# Fitting a minibinder to a Myxococcota polyhydroxyalkanoic acid system protein

The surface this binder covers is a largely nonpolar patch, where a helix rich in methionine and alanine lies beside a phenylalanine and loops with accessible backbone. Lysines sit around its edge. The target is a polyhydroxyalkanoic acid system protein from Myxococcota, and the binder is a helical miniprotein of 90 residues.

Target sequence: MDNGEHFMATIRITESHNLGVDTAKSRVTVFEEMLSKFGVKLNWSGNKASFKGIGVSGSMSVSEQDVTVEIKLGMMARAAGVDGDRLKGSISRRLREAFDAE

Starting binder: NISPELLETLKELVKAVIELEGDDEEQKKKIIALVRKAAALFKKEGFTGEEASAIMEEKLAKINEELGGKLTQDQVNSIKFYIVLMIENQ

The two are predicted to dock like this:
């Protein structure tokens, strides 16, 4: 029936903000820079972005009230020791810090 | 600056990624083992994750070119990412 791929832990994070979409988008560029250092590149279309690398893929969506990040972890990432729960917490904390910075 | 064993491990890793077809489980396990071995060798030779990343930027690009330039930059960056992660998680 289904020959499709089945990776994945899927991580979904939503962090609220009251910055407006333009400011929030500029604040997540620090996160974007972090991702590029690890070999993952964001592909933006408007206020949504996607990314794909070996063993990881996902998306980010920026709105007037929040940012949502979705990450799919494949076997390589899990074998390398990426823990989905800890990653979720780390990303949530970084987004919160980015939105609360002055 | 890195040992011959580490350089050979990086060469084997690039070859394995080039040879990867789809989601073959045995090929993925081989790649994971090589990533783990490379990380262990970088640590044994006294490199931090940041130092290893800089070395790999030069060495993986050269290895890829020697093997026909078949990996994209994104694939090279992913190799660096997983090796650095394993260095830092130990």

All structures here are computed, as is the direction of every change in binding, and none has been checked by experiment. Each round edits the best design so far, which I call the reference.

## Helix 4 and the surface facing it

Round 1 makes the edit F81L, and the result is expected to be a weaker binder than the starting reference. The binder's Phe81, on helix 4, rests against the target's Phe38. The leucine variant cannot be placed reliably, so its contacts are unknown, but a smaller aliphatic group may be a poor substitute in a pairing of aromatic rings.

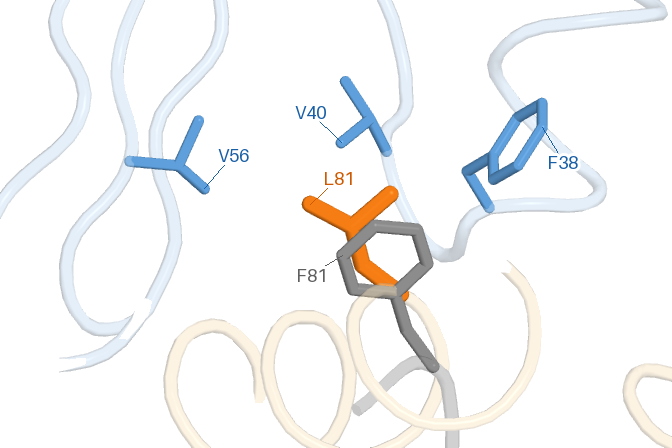
F81L is shown near the target's Phe38, Val40 and Val56, with the old side chain gray, the new one orange and target residues blue. Each close-up shows one of several predicted models, with close polar atoms joined by dashes; only those that persist from model to model count as bonds in the text.

Y82M, in round 2, is inferior by the score. The binder's Tyr82 lies against the target's Ile54, Met76, Ala77 and Ala80, and hydrogen bonds to the Ile54 backbone. No dependable complex emerges with methionine, which is nonpolar but has neither the ring nor the hydroxyl, and either loss could matter.

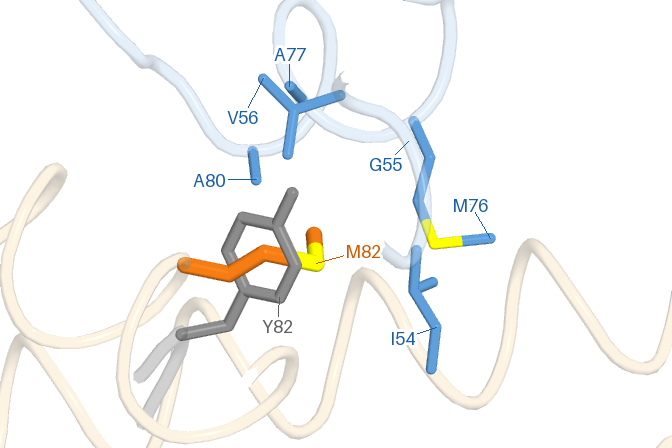
Y82M appears among the target's Ile54, Met76, Ala77 and Ala80.

In round 3, Q75I yields what is expected to be a weaker binder. The binder's Gln75 only grazes the target's Ile54. An isoleucine might seem a natural partner there, yet the variant's position on the target is uncertain, and the contacts do not explain why.

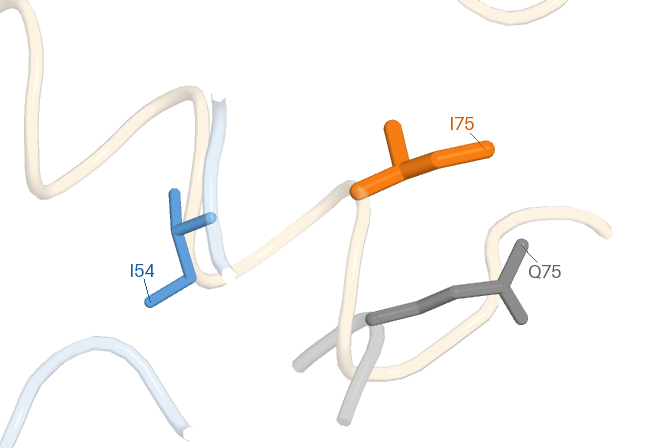
Q75I is drawn beside the target's Ile54.

Round 4 tries M86L, which comes out inferior by the score. The binder's Met86 sits against the target's Ala80, while the leucine version has no trustworthy placement. Possibly a flexible, unbranched chain reaches that small residue more easily than a branched one.

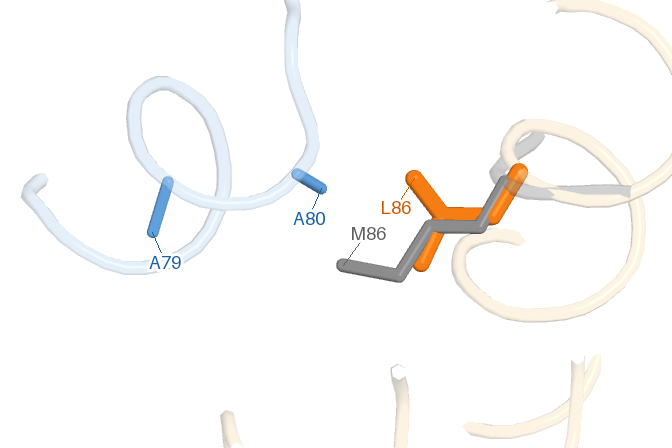
M86L is overlaid on the earlier design's pose, near the target's Ala79 and Ala80.

With N77L in round 5, the expectation is a weaker binder. The binder's Asn77 meets the target's loop at Gly39, and the model cannot say where leucine ends up. Glycine offers mostly backbone, so there may be little for a greasy side chain to gain. The starting design remains the reference.

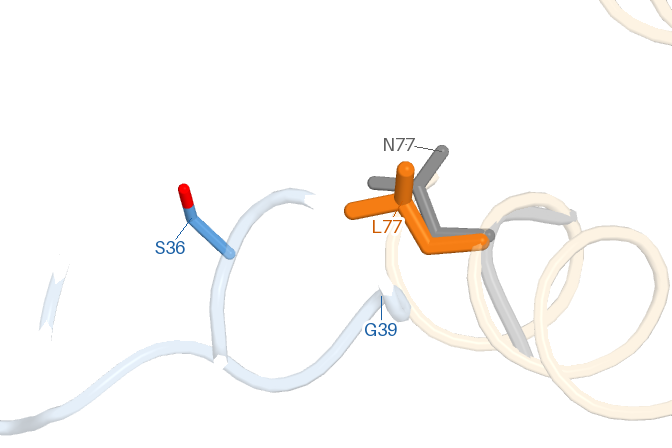
N77L is superimposed on the earlier design's pose, with the target's Ser36 and Gly39.

## Helix 2 and its surroundings

Round 6 introduces K28M and is expected to give a much stronger binder. On the binder's helix 2, Lys28 has no consistent partner, whereas Met28 lies against the target's Met75 and Met76. The binder's neighboring Lys29 also picks up the target's Met75. The likely benefit is that a pliable, uncharged side chain helps bury both target methionines. This design becomes the reference.

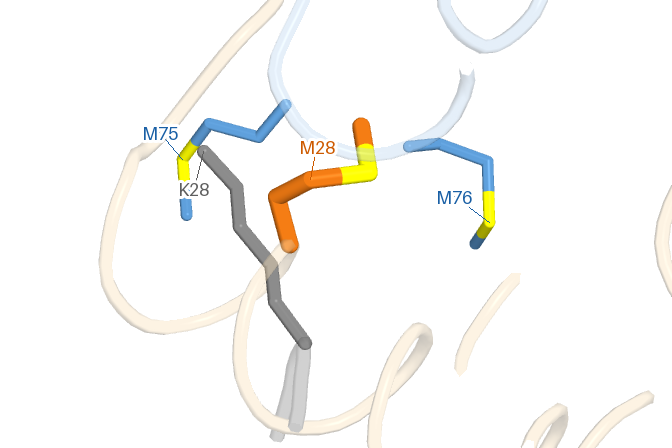
K28M is shown with the target's Met75 and Met76.

Round 7 combines V35M, S78A and V84S, and the trio is superior by the score. Binder position 35 touches the target's Met76 as either valine or methionine. On helix 4, Ala78 keeps the serine's contact with the target's Ile54 but gives up a hydrogen bond, made in this reference to the backbone of the target's Phe38. Binder position 84 has no lasting target contact either way. Better nonpolar fit is plausible, though no single edit can take the credit. All three are carried forward.

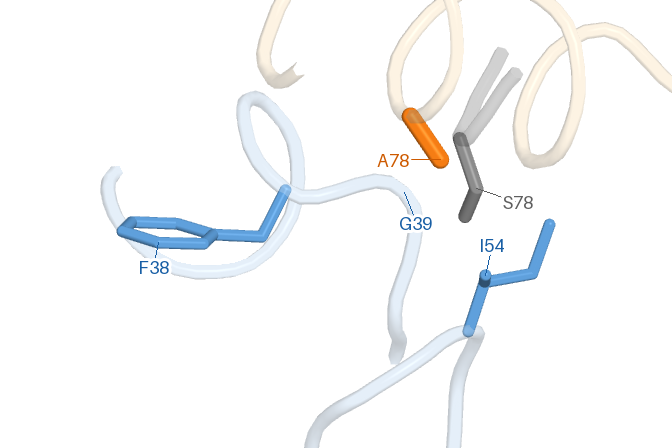
S78A is drawn near the target's Phe38, Gly39 and Ile54.

A stronger binder is also expected from I31L in round 8. The binder's Ile31 presses on the target's Met76, while Leu31 merely brushes it, so direct contact does not account for the gain. The changed branching might let nearby helix 2 side chains settle better. Leu31 joins the reference.

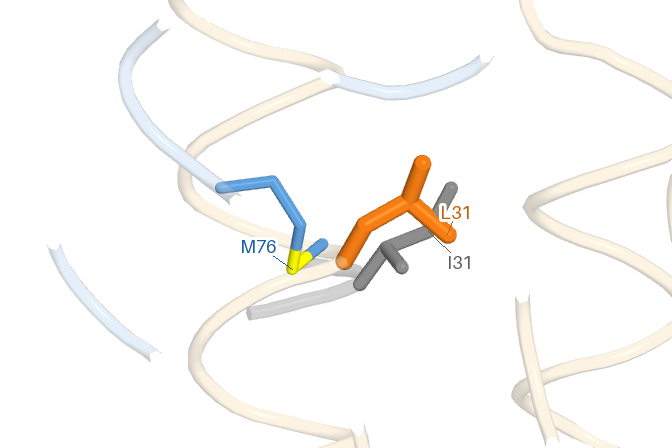
I31L appears next to the target's Met76.

E21K, in round 9, is about level with the reference by the score. Neither glutamate nor lysine at this binder loop position engages the target consistently, which probably explains why reversing the charge matters so little. The binder's Asp74 gains packing against the target's Lys41 without evident benefit, and the edit is not kept.

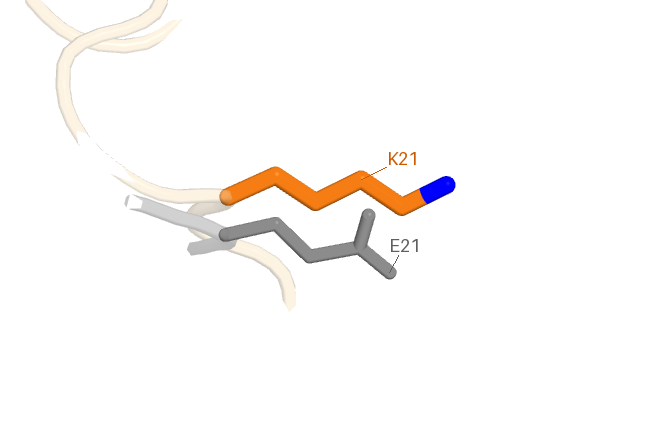
E21K is shown with no target residue close enough to draw.

## Across the face formed by helices 2 and 4

Round 10 brings together M28Q, M35L and L85A, and the design is far inferior by the score. The binder's Gln28 still reaches the target's Met75 and Met76 but loses Ile54, which Met28 also touches in the current reference. Binder Leu35 stays on the target's Met76. On helix 4, Leu85 covers the target's Ala80 and Val82, whereas Ala85 hardly reaches Ala80.

Elsewhere, the binder's Glu25 and Phe81 let go of the target's Met75 and Lys37, respectively, and its Asp74 gains packing against the target's Lys41. Reduced nonpolar burial is a reasonable guess, but this round cannot apportion the loss.

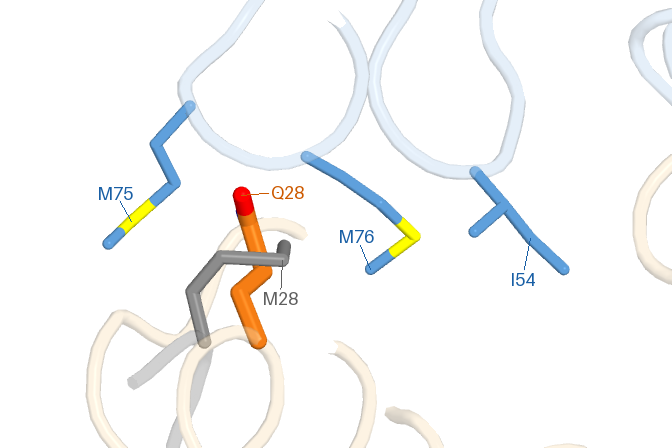
M28Q is drawn with the target's Ile54, Met75 and Met76.

Round 11 makes L85A alone, and predicted binding is essentially unchanged. The same contacts fade at binder positions 85, 25 and 81, while the binder's Asn77 gains a hydrogen bond to the backbone of the target's Ser36. The previous round's drop therefore seems to come from M28Q, M35L or the edits acting together. The reference keeps Leu85.

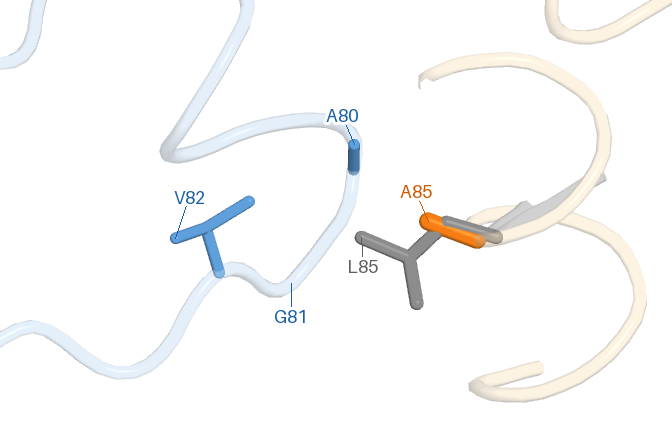
L85A is shown beside the target's Ala80, Gly81 and Val82.

Y82A, in round 12, is expected to make a much weaker binder. In this reference, the binder's Tyr82 spans the target's Phe38, Ile54, Met76, Ala77 and Ala80, and retains its hydrogen bond to the Ile54 backbone. The alanine variant has no reliable docking arrangement, and its methyl group would presumably leave a hollow in the middle of the interface.

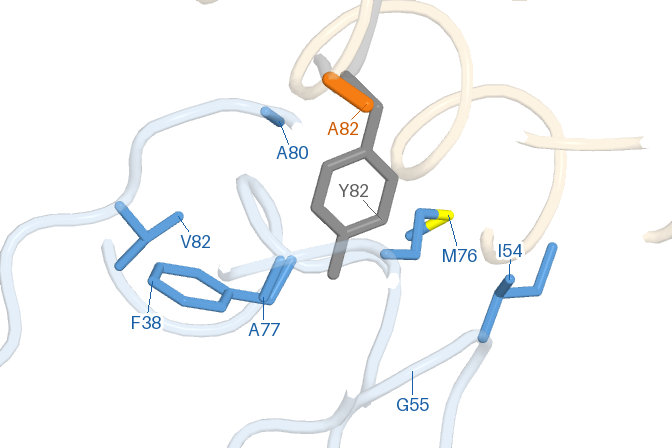
Y82A appears amid the target's Phe38, Ile54, Met76, Ala77 and Ala80.

Round 13 tests Y82Q, which is far inferior by the score. Glutamine could in principle donate a hydrogen bond to the target's Ile54 backbone, but no convincing complex forms in the model. A flexible amide probably cannot replace the ring's broad packing surface.

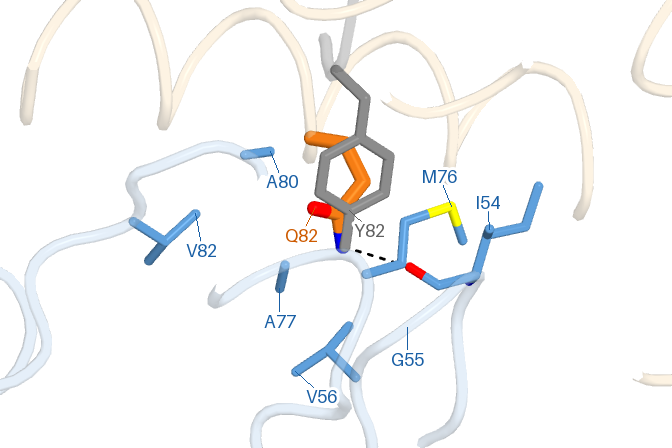
Y82Q is drawn near the target's Ile54, Val56, Met76, Ala77 and Ala80.

From V17L, M28K and N77I in round 14, a weaker binder is expected. On the binder's helix 1, Leu17 turns a glancing touch on the target's Ile54 into real packing, and binder Gln75 settles against that residue too. Binder Ile77 rests on the target's Gly39, where asparagine only skims Ser36, Lys37 and Gly39.

Against that, the binder's Lys28 holds the target's Met75 but loses Ile54 and Met76. The salt bridge from binder Asp23 to target Lys52 disappears, and the binder's Glu25 and Tyr82 leave the target's Met75 and Met76, respectively. Round 6 makes the return to lysine the leading suspect, although the other edits may contribute.

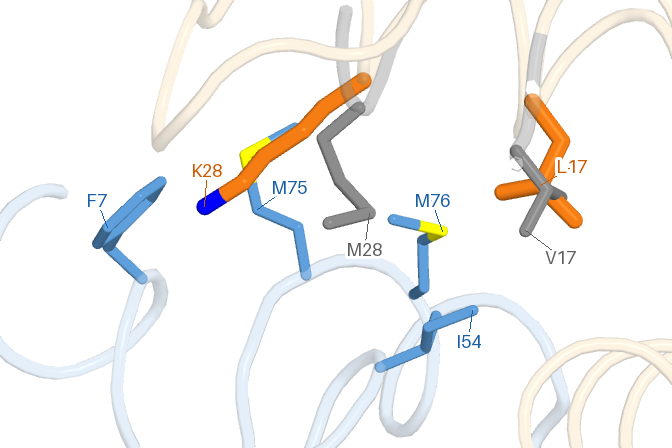
M28K and V17L are shown with the target's Phe7, Ile54, Met75 and Met76.

In round 15, Y82N proves far inferior by the score. The binder's tyrosine bridges the target's Ile54 loop and the helix carrying Met76, and the asparagine variant cannot be positioned with any certainty. Since methionine, alanine and glutamine also fall short, the site appears to prefer a large ring, a well-placed hydroxyl or both.

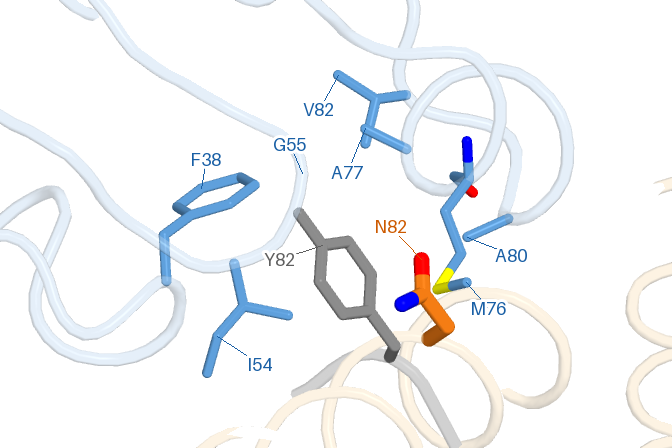
Y82N appears among the target's Phe38, Ile54, Met76, Ala77 and Ala80.

Round 16 applies L20V, M35W and N89W, giving what is expected to be a much weaker binder. In the reference, binder Leu20 lightly touches the target's Ile54, binder Met35 lies on the target's Met76, and binder Asn89 hydrogen bonds to the backbone of the target's Ala80. The variant's binding mode is unresolved. Crowding by tryptophan or loss of that hydrogen bond could be responsible, but the three edits cannot be separated.

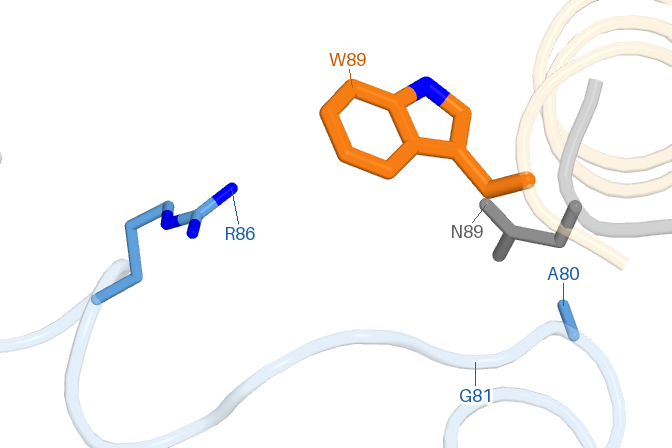
N89W is laid onto the earlier design's pose, near the target's Ala80, Gly81 and Arg86.

## The interface as a whole

The best design is the reference from round 8, carrying K28M, I31L, V35M, S78A and V84S. It is expected to be a much stronger binder than the start, and its interface is modelled with confidence.

Final binder: NISPELLETLKELVKAVIELEGDDEEQMKKLIALMRKAAALFKKEGFTGEEASAIMEEKLAKINEELGGKLTQDQVNAIKFYISLMIENQ

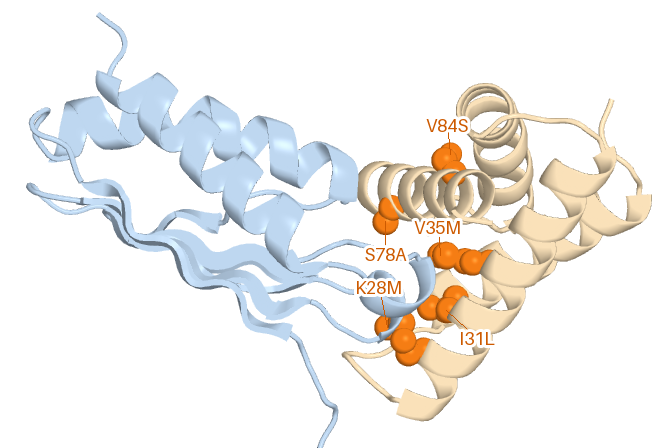
The final complex has the target in pale blue and the binder in pale orange, with side chains that differ from the start as orange spheres.

The predictions favor a tyrosine at binder position 82, filling the center of the patch and bonding to the target's Ile54 backbone. They also favor methionine at binder position 28, across the target's Ile54, Met75 and Met76. The binder's Ile32 and Met35 extend that nonpolar cover, with leucine preferred to isoleucine at 31. On helix 4, Phe81 suits the target's Phe38, Met86 suits its Ala79 and Ala80, and alanine is accommodated at 78 and 85. Around the rim, the binder's Asp23 and Asp74 pair with the target's Lys52 and Lys41, and its Asn89 bonds to backbone, though none is tested alone.

The predictions argue against replacing the binder's Tyr82, putting lysine at 28, or using isoleucine at 75 or leucine at 77, 81 or 86. Glutamine at 28 and tryptophan at 35 or 89 are suspect only from combined edits. Added hydrophobicity looks most useful where it covers the target's pair of methionines.